Q: What are the sequences?

A: The target, a cysteine methyltransferase from Candidatus Jorgensenbacteria, is: MKKKLSFKEKVWTAAKFIPPGKVSTYKEISRIINQPQAFRAVGQALNKNKNLYPPKFSGKILAGEKIPCHRVIRSSGFIGGYVKGQREKIRILKKEGVQIKNCRIDLKRFCFIFGSKNIRRFGKLK

The starting antibody Fv is: VH: EVQLVESGGGLVQPGGSLRLSCVASGFTFSDYAMNWVRQAPGKGLEWLSYISESGRYIYYADSVKGRFTISRDNAKNSMYLQMNSLRAEDTAVYYCVRFFAPNLPPPSNPDPDSWGQGTLVTVSS VL: DIVMTQSPLSLPVTPGEPASISCRSSQSLLQFGINLLDWYLQKPGQSPQLLIYLASNRASGVPDRFSGSGSGTDFTLKISRVEAEDVGVYYCMQSLEGYTFGQGTRLEIK

Here is the predicted structure of the unmutated complex.
């Protein structure tokens, strides 16, 4: 029997693939979960996450109970909101090696694109 | 520098109990989910149990559900496996494991998984 | 439950020759363009160590003669030129729903 993921669970699962030092966008998340027009709802789902691992999403897929909501930003490159405030989002992203200038991130450098080819370039090589 | 050291293995009779410990060092233990994996002599690997960073989420393989209990004490950098109602088929080397996780820091990529040396549990009459 | 099937289970190889190990899952391991399949090597007398993660990425310190490929349900580990140090048991593991290892492939030098 196939277990159907809710919209929020799909958002949270997709976000867990974003590695430290990279970001994705609400629009990219909406695209990869096959709900391309739902990017505002993606933001709402991420903002409701209180560092809780969803019960239906098995942490068995990826280690850890935390959803890296701080790694999801606007497609314009602006940081956007965060449940613990924008200043905390910036602090965490900088600690992960993401460069931020005037609350903007250069998506050409730091955007994680879902798909097998992007994974081959995980972080620094050497 | 990452180390996982299991202890508590030994010989036990069927129906008995045993408590395994795993002490971690070289990383921030409370940032990582942890697992137990076993390997019966001459056999393959079998995942047994998972515990999330805070201990909030716990999962078991069907083969041990109801008999084994995983727990952790983050203040002591330790994970435990309480094994009850032991059977002969539970005879194995038991490993404490931190599996690879792409979403966790750092990006000294990849963050390799870590396995302890294992502790032998023998269940025999 | 996801069943992981490896072939061959025993693989004798002449040094310097290539080797290929197949892993098949009972359901697709592809999620959001990412294959949740890892490869492990357990050398004699040692604990398992990660070799390939997410189907095709070499773990740190793994020689480039090792490569992983495949998607969905069918995955392959290749060793371009087998060396004596490559002896051991190779396991694939799925991480989509729980963790499940394949039966293992014992690689031995002829």
């Amino acid at each position: 029997m196939k277990k159907k993921l809710s919209f929020k669970e799909k958002v949270w699962t997709a976000a867990k693939f974003i590695p430290p030092g990279k970001v994705s966008t609400y629009k990219e998340i909406s695209r990869i979960i096959n709900q391309p027009q739902a990017f505002r709802a993606v933001g709402q789902a991420l903002n409701k996450n209180k560092n809780l691992y969803p019960p239906k999403f098995s942490g068995k897929i990826l280690a850890g109970e935390k959803i890296p909501c701080h790694r999801v930003i606007r497609s314009s490159g602006f940081i956007g909101g965060y449940v613990k405030g924008q200043r905390e989002k910036i602090r965490i992203l900088k600690k992960e090696g993401v460069q931020i200038k005037n609350c903007r991130i250069d998506l050409k450098r730091f955007c994680f694109i879902f798909g097998s080819k992007n994974i081959r370039r995980f972080g620094k090589l050497k | 520098e990452v180390q996982l050291v299991e202890s508590g293995g030994g010989l036990v009779q069927p129906g008995g109990s045993l408590r395994l410990s795993c002490v971690a060092s070289g990383f921030t233990f409370s940032d990582y989910a942890m697992n137990w994996v076993r390997q019966a002599p001459g056999k393959g690997l079998e995942w047994l149990s998972y515990i999330s960073e805070s201990g909030r989420y716990i999962y078991y393989a069907d083969s041990v559900k109801g008999r084994f209990t995983i727990s952790r004490d983050n203040a002591k950098n330790s994970m435990y496996l309480q094994m009850n109602s032991l059977r002969a088929e539970d005879t194995a080397v038991y490993y404490c494991v931190r599996f690879f996780a792409p979403n966790l820091p750092p990006p000294s990529n990849p963050d390799p998984d870590s396995w302890g040396q294992g502790t032998l549990v023998t269940v025999s009459s | 439950d996801i069943v992981m099937t490896q072939s061959p289970l025993s693989l004798p190889v002449t040094p310097g020759e290539p080797a290929s190990i197949s892993c098949r899952s009972s359901q697709s391991l592809l999620q959001f363009g990412i294959n949740l399949l890892d490869w492990y090597l357990q050398k004699p007398g040692q604990s398992p160590q990660l070799l390939i993660y997410l189907a095709s990425n070499r773990a740190s310190g793994v020689p480039d003669r090792f490569s992983g490929s495949g998607s969905g349900t069918d995955f392959t580990l290749k060793i371009s030129r087998v060396e004596a140090e490559d002896v051991g048991v190779y396991y694939c593991m799925q991480s989509l729903e729980g963790y499940t290892f394949g039966q293992g492939t014992r690689l031995e030098i002829k």

Q: Where does it sit?

A: Its heavy chain (HC) meets the target's loop around E65 through CDR-H2, while CDR-H3 reaches target P20 and R71. In its light chain (LC), CDR-L1 covers a hydrophobic patch around target F17. Numbering is sequential along each chain. All structures, gains and losses here are computed, not measured.

Q: What does HC N109->T/LC F32->Y do?

A: Predicted binding is sharply reduced. HC N109 only grazes the target, whereas LC F32 rests against target T13, A14, F17, I32 and I33. A hydroxyl may suit that greasy patch poorly, but the variant has no reliable pose to show it.

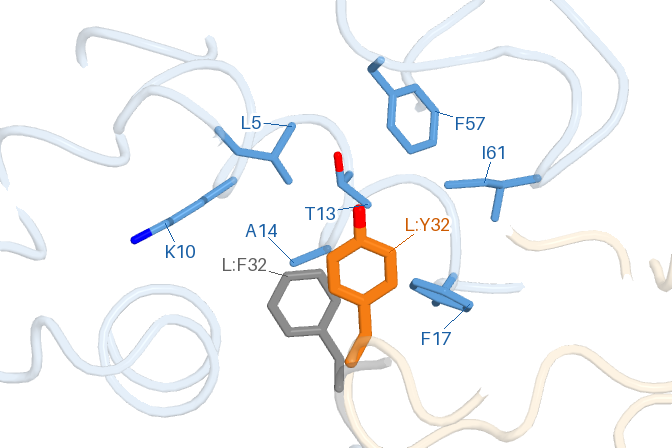
LC F32->Y, laid onto the parent's pose near target T13, A14 and F17, with the old side chain gray, the new orange and the target blue. In every panel, a dashed line is a polar contact in that particular model; the text follows the consensus of the predictions, so the two can differ.

Q: And HC L104->K/D111->N?

A: This step is predicted to stabilize the complex and becomes the parent sequence. The contacts don't explain it: HC 104, in CDR-H3, skims target P20 and A63 either way, and HC 111 has no lasting contact.

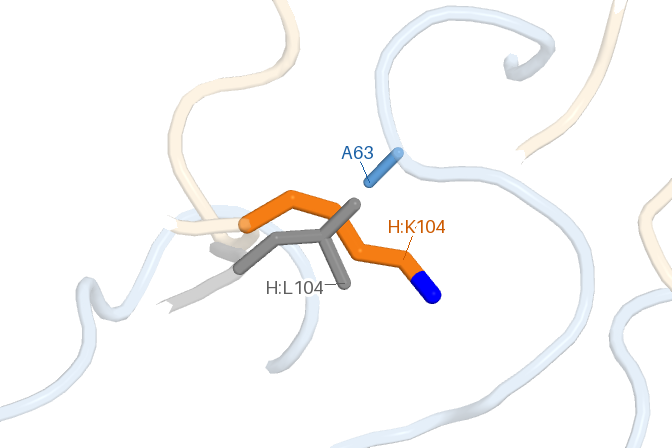
HC L104->K beside target A63.

Q: What about HC D31->N/LC Q31->I?

A: Predicted binding is essentially unchanged, so the parent stays. Both positions are peripheral: HC 31 loses a glancing contact with target K66, and LC I31 only brushes target L5, T13 and F17. New contacts elsewhere bring no net gain.

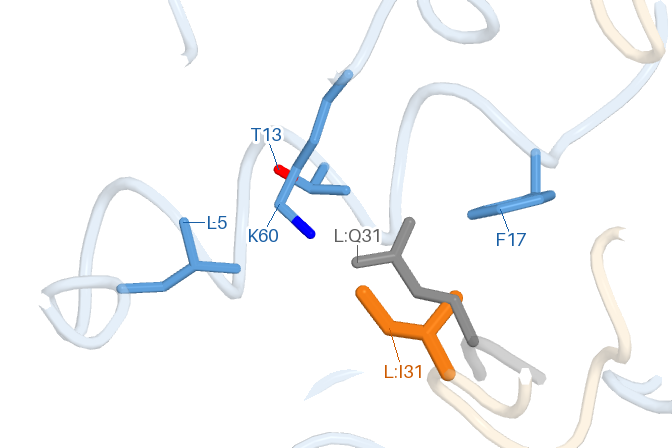
LC Q31->I near target L5, T13, F17 and K60.

Q: How does LC F32->G/G98->P fare?

A: It is predicted to destabilize the complex greatly. Glycine gives up the ring that fills the hydrophobic patch, the pose moves, and LC L36 leaves target F17. LC 98 only grazes target I61 either way, so the missing ring is the likelier cause, though proline also constrains the backbone.

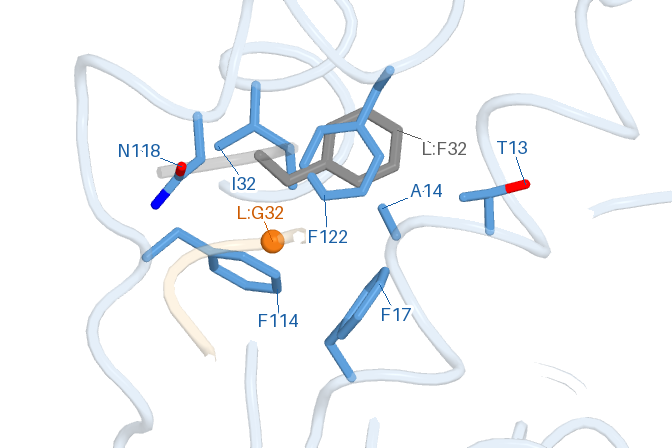
LC F32->G with target T13, A14, F17 and I32.

Q: What happens with HC Y50->H/S54->Y?

A: Predicted binding is reduced. Histidine keeps the contact with target I61, while tyrosine trades serine's side-chain hydrogen bond to target E65 for packing and a backbone bond. The binder shifts, parting HC Y57 from target P55 and HC N103 from target R71, which may outweigh new CDR-H2 bonds to E65.

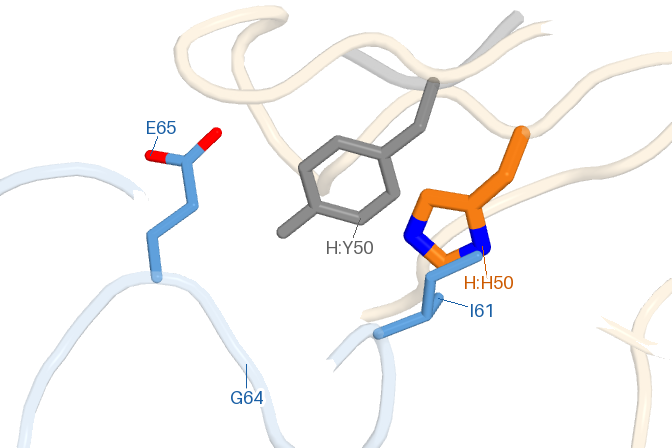
HC Y50->H near target I61, G64 and E65.

Q: And HC S54->L/LC S95->W?

A: Predicted binding is improved, and both mutations are carried forward. Leucine replaces the hydrogen bond to target E65 with packing against it and target Y53. In CDR-L3, serine hardly reaches the target, but tryptophan lies against target F17 and I61, plausibly burying more hydrophobic surface. Neighboring LC L96 and E97 gain contacts too.

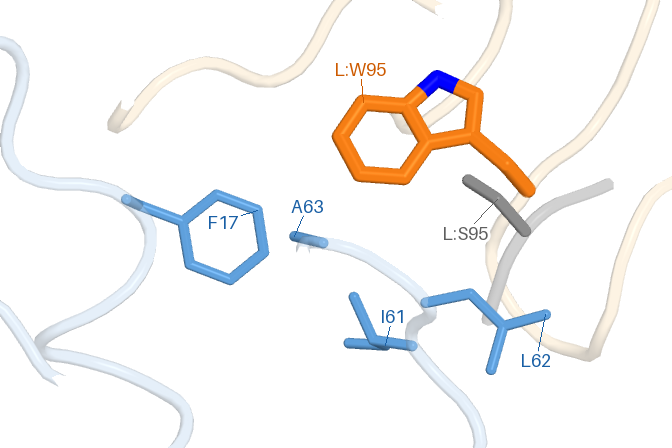
LC S95->W with target F17, I61 and L62.

Q: What does HC L54->S/LC E97->D do?

A: It leaves predicted binding about the same, and the parent stands. Serine regains hydrogen bonds to target E65. The shorter aspartate keeps the salt bridge to target K2 but no longer rests on target K60. Since serine is tolerated here, LC W95 probably supplies most of the preceding gain.

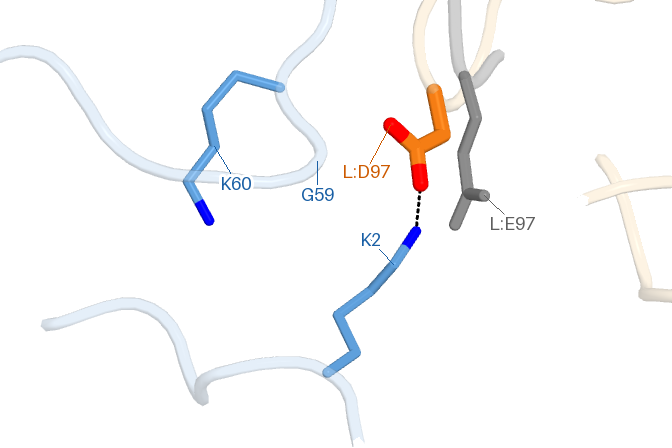
LC E97->D near target K2 and K60.

Q: What about HC Y57->K/P102->Y?

A: Predicted binding is greatly reduced. HC Y57 bonds to the backbone of target P54 and leans on target E65; lysine only meets target F57. HC Y102 adds a hydrogen bond to target F17's backbone, yet LC W95 loses F17 and LC F32 loses target I33. The new ring may disturb the light chain's fit.

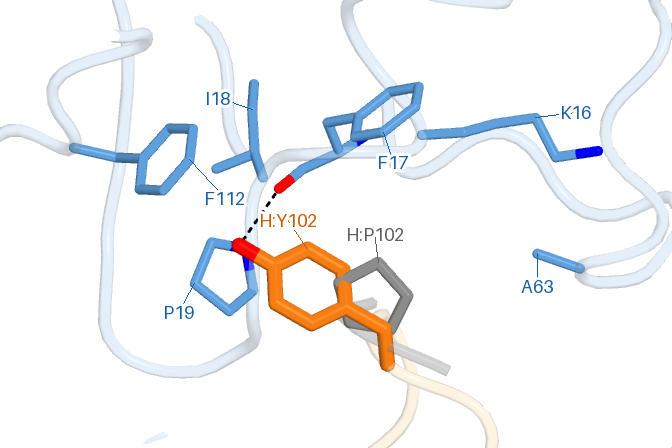
HC P102->Y near target F17 and P19.

Q: And HC Y57->R/LC F32->W?

A: The pair is predicted to destabilize the complex severely. Arginine touches target A63 but drops the tyrosine's contacts. Tryptophan reaches target L5 and K10 while losing A14, F17 and I32, suggesting it is too bulky for phenylalanine's place. Either change could be responsible.

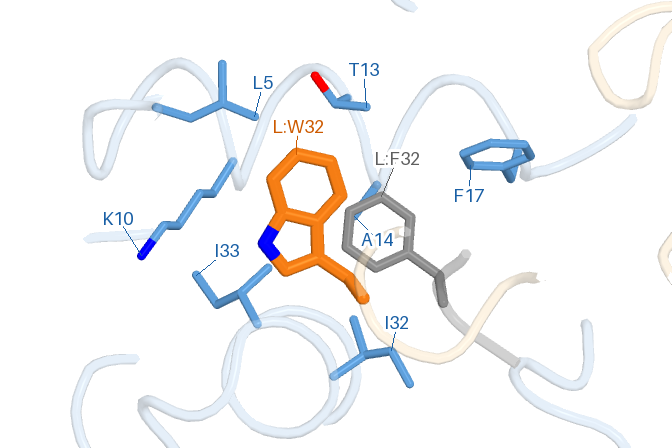
LC F32->W among target L5, K10, T13, F17 and I33.

Q: How does HC N111->E/LC W95->S fare?

A: Predicted binding is steeply reduced. Serine cannot cover target F17 and I61, the pose shifts, and HC P102 also leaves F17. HC 111 still makes no stable contact, so the lost tryptophan is the likely cause, although the added negative charge may matter.

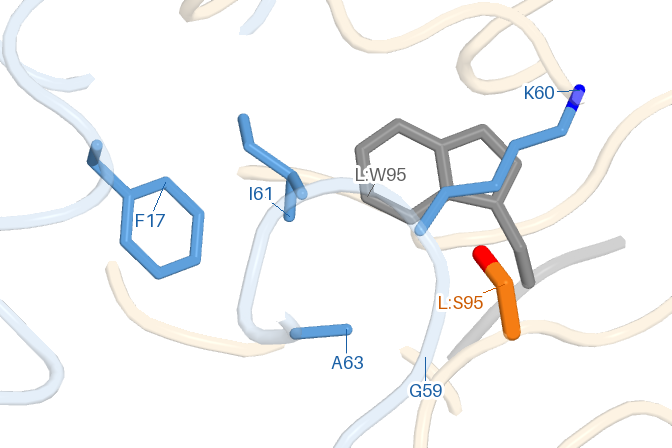
LC W95->S near target F17 and I61.

Q: What happens with HC A33->D/Y57->D?

A: This step is predicted to destabilize the complex markedly. In the parent, HC A33 grazes target G64 and HC Y57 touches target E65. Two carboxylates near that glutamate could repel it, but without a trustworthy pose this remains conjecture.

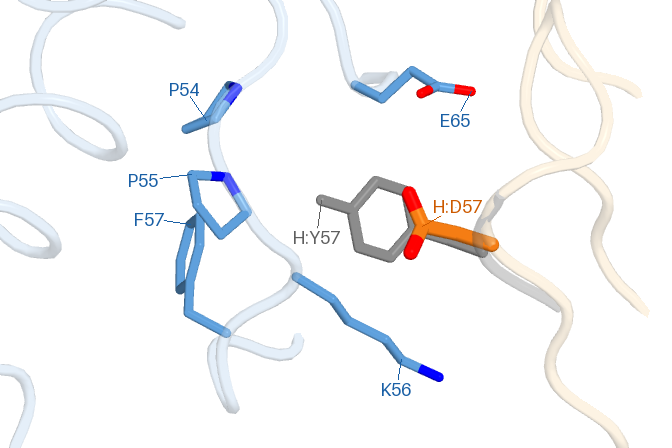
HC Y57->D, laid onto the parent's pose near target P54 and E65.

Q: And HC L54->S/N103->G?

A: Predicted binding is reduced. Serine again bonds to target E65. HC N103 hydrogen-bonds to the backbones of target K16 and A63, and through its own backbone to target R71; glycine keeps none of these. Given serine's earlier tolerance, losing asparagine probably explains the drop.

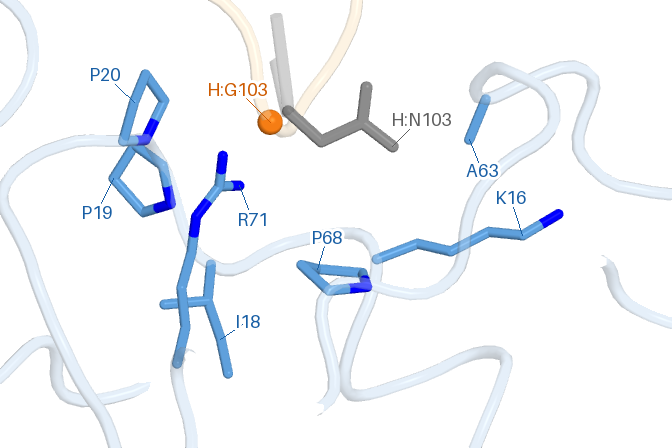
HC N103->G near target K16, A63 and R71.

Q: What does LC Q31->L/L96->I do?

A: Predicted binding is improved, making this the parent sequence. LC 96 moves its packing from target I61 to M1, and LC L31 lightly touches target T13, F17 and I61. Leucine may suit that nonpolar rim, but isoleucine there showed no gain in its pairing, and the contacts don't settle which mutation helps.

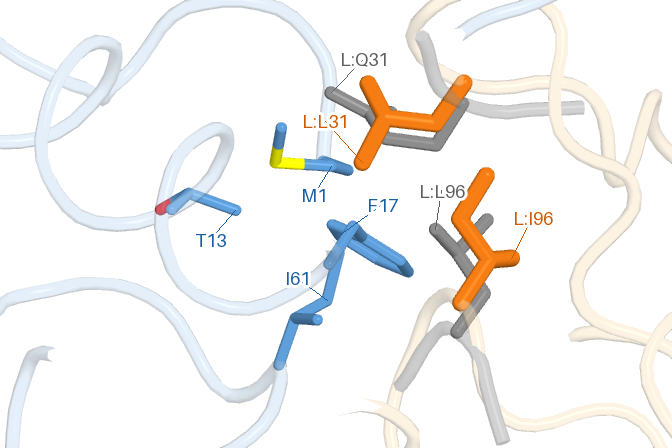
LC L96->I and Q31->L near target M1, T13, F17 and I61.

Q: What about HC L54->S/LC L31->D?

A: A large loss of binding is predicted. Serine exchanges packing on target Y53 for bonds to E65, and aspartate forms a salt bridge with target K60. However, the pose changes and HC Y50 loses its hold on target A63. A charge beside the hydrophobic patch may cost more than the bridge repays.

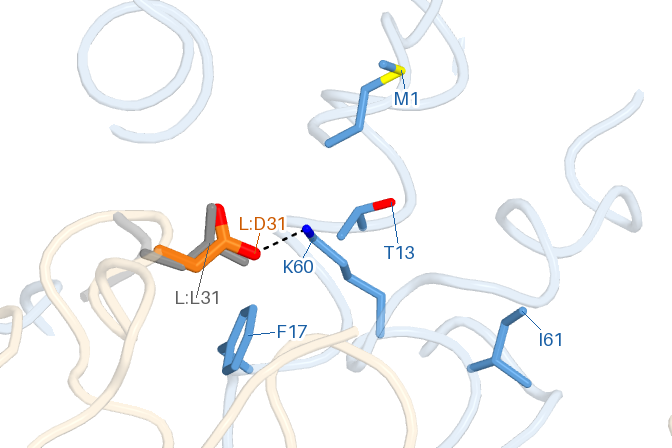
LC L31->D near target F17, K60 and I61.

Q: And HC S52->T/P102->I?

A: These mutations are predicted to destabilize the complex. Threonine adds a hydrogen bond to target E65, while isoleucine keeps target F17 but swaps L62 for I119. The binder repositions, and HC E53 and L54 lose their contacts with target Y53. Either branched side chain might upset the fit.

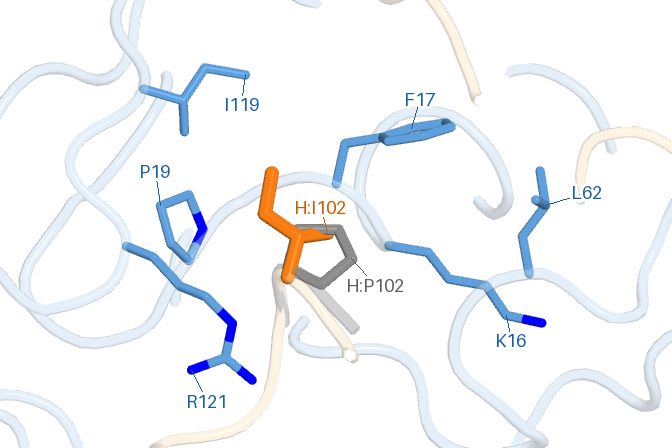
HC P102->I near target F17, L62 and I119.

Q: How does HC A33->Y/Y57->M fare?

A: Predicted binding is strongly reduced. HC 33 now packs against target A63 and G64 but loses its backbone bond to target E65. Methionine touches only E65, abandoning HC Y57's backbone bond to target F57 and its packing on F57, A63 and G64. Both crowding and the missing ring could contribute.

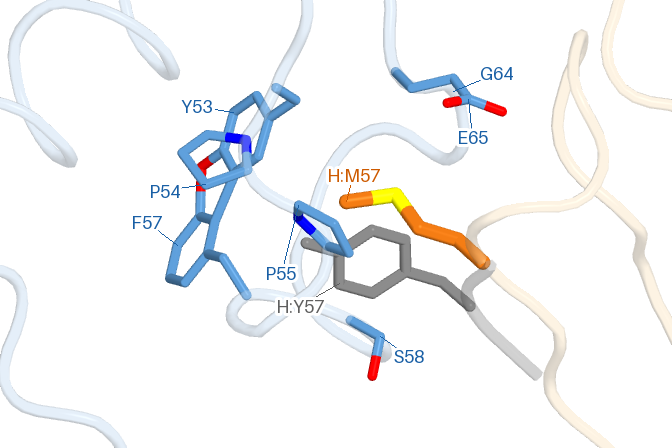
HC Y57->M near target F57, G64 and E65.

Q: Which design is best overall?

A: It combines HC S54->L/L104->K/D111->N with LC Q31->L/S95->W/L96->I. Predicted binding is greatly improved over the start, with a confidently modelled interface. Its sequence is: VH: EVQLVESGGGLVQPGGSLRLSCVASGFTFSDYAMNWVRQAPGKGLEWLSYISELGRYIYYADSVKGRFTISRDNAKNSMYLQMNSLRAEDTAVYYCVRFFAPNKPPPSNPNPDSWGQGTLVTVSS VL: DIVMTQSPLSLPVTPGEPASISCRSSQSLLLFGINLLDWYLQKPGQSPQLLIYLASNRASGVPDRFSGSGSGTDFTLKISRVEAEDVGVYYCMQWIEGYTFGQGTRLEIK

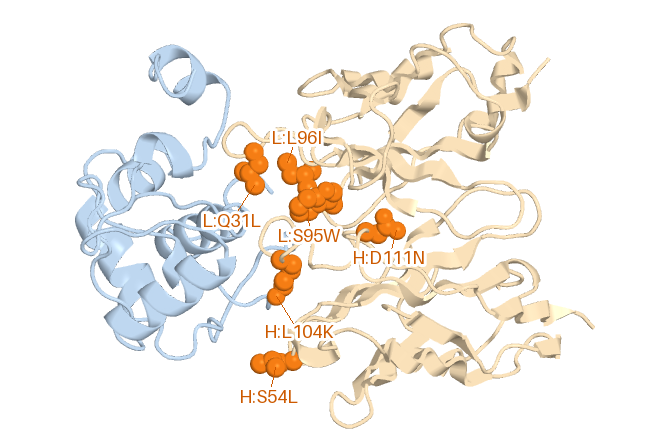
The whole final complex, target pale blue and binder pale orange, with side chains that differ from the start as orange spheres.

Q: What does this target want from a binder?

A: The predictions favor hydrophobic coverage around target F17 and I61: phenylalanine at LC 32, tryptophan at LC 95, and support from LC I34, LC L36 and HC P102. Along the target's F57 to E65 loop, they favor tyrosines at HC 50 and 57, which combine packing with bonds to the backbone, and small residues at HC 33 and 52. HC N103 supplies a polar anchor at target K16 and R71. In the final model, HC K104 forms a salt bridge with target E65, as does LC E97 with target K60. HC 54 appears to accept leucine or serine.

They disfavor resizing LC F32, shrinking LC W95 or HC N103, replacing HC Y57, and placing acids near target E65 or at LC 31. Because mutations come in pairs, these individual preferences are inferences. A new hydrogen bond or salt bridge is not enough when the surrounding packing is lost.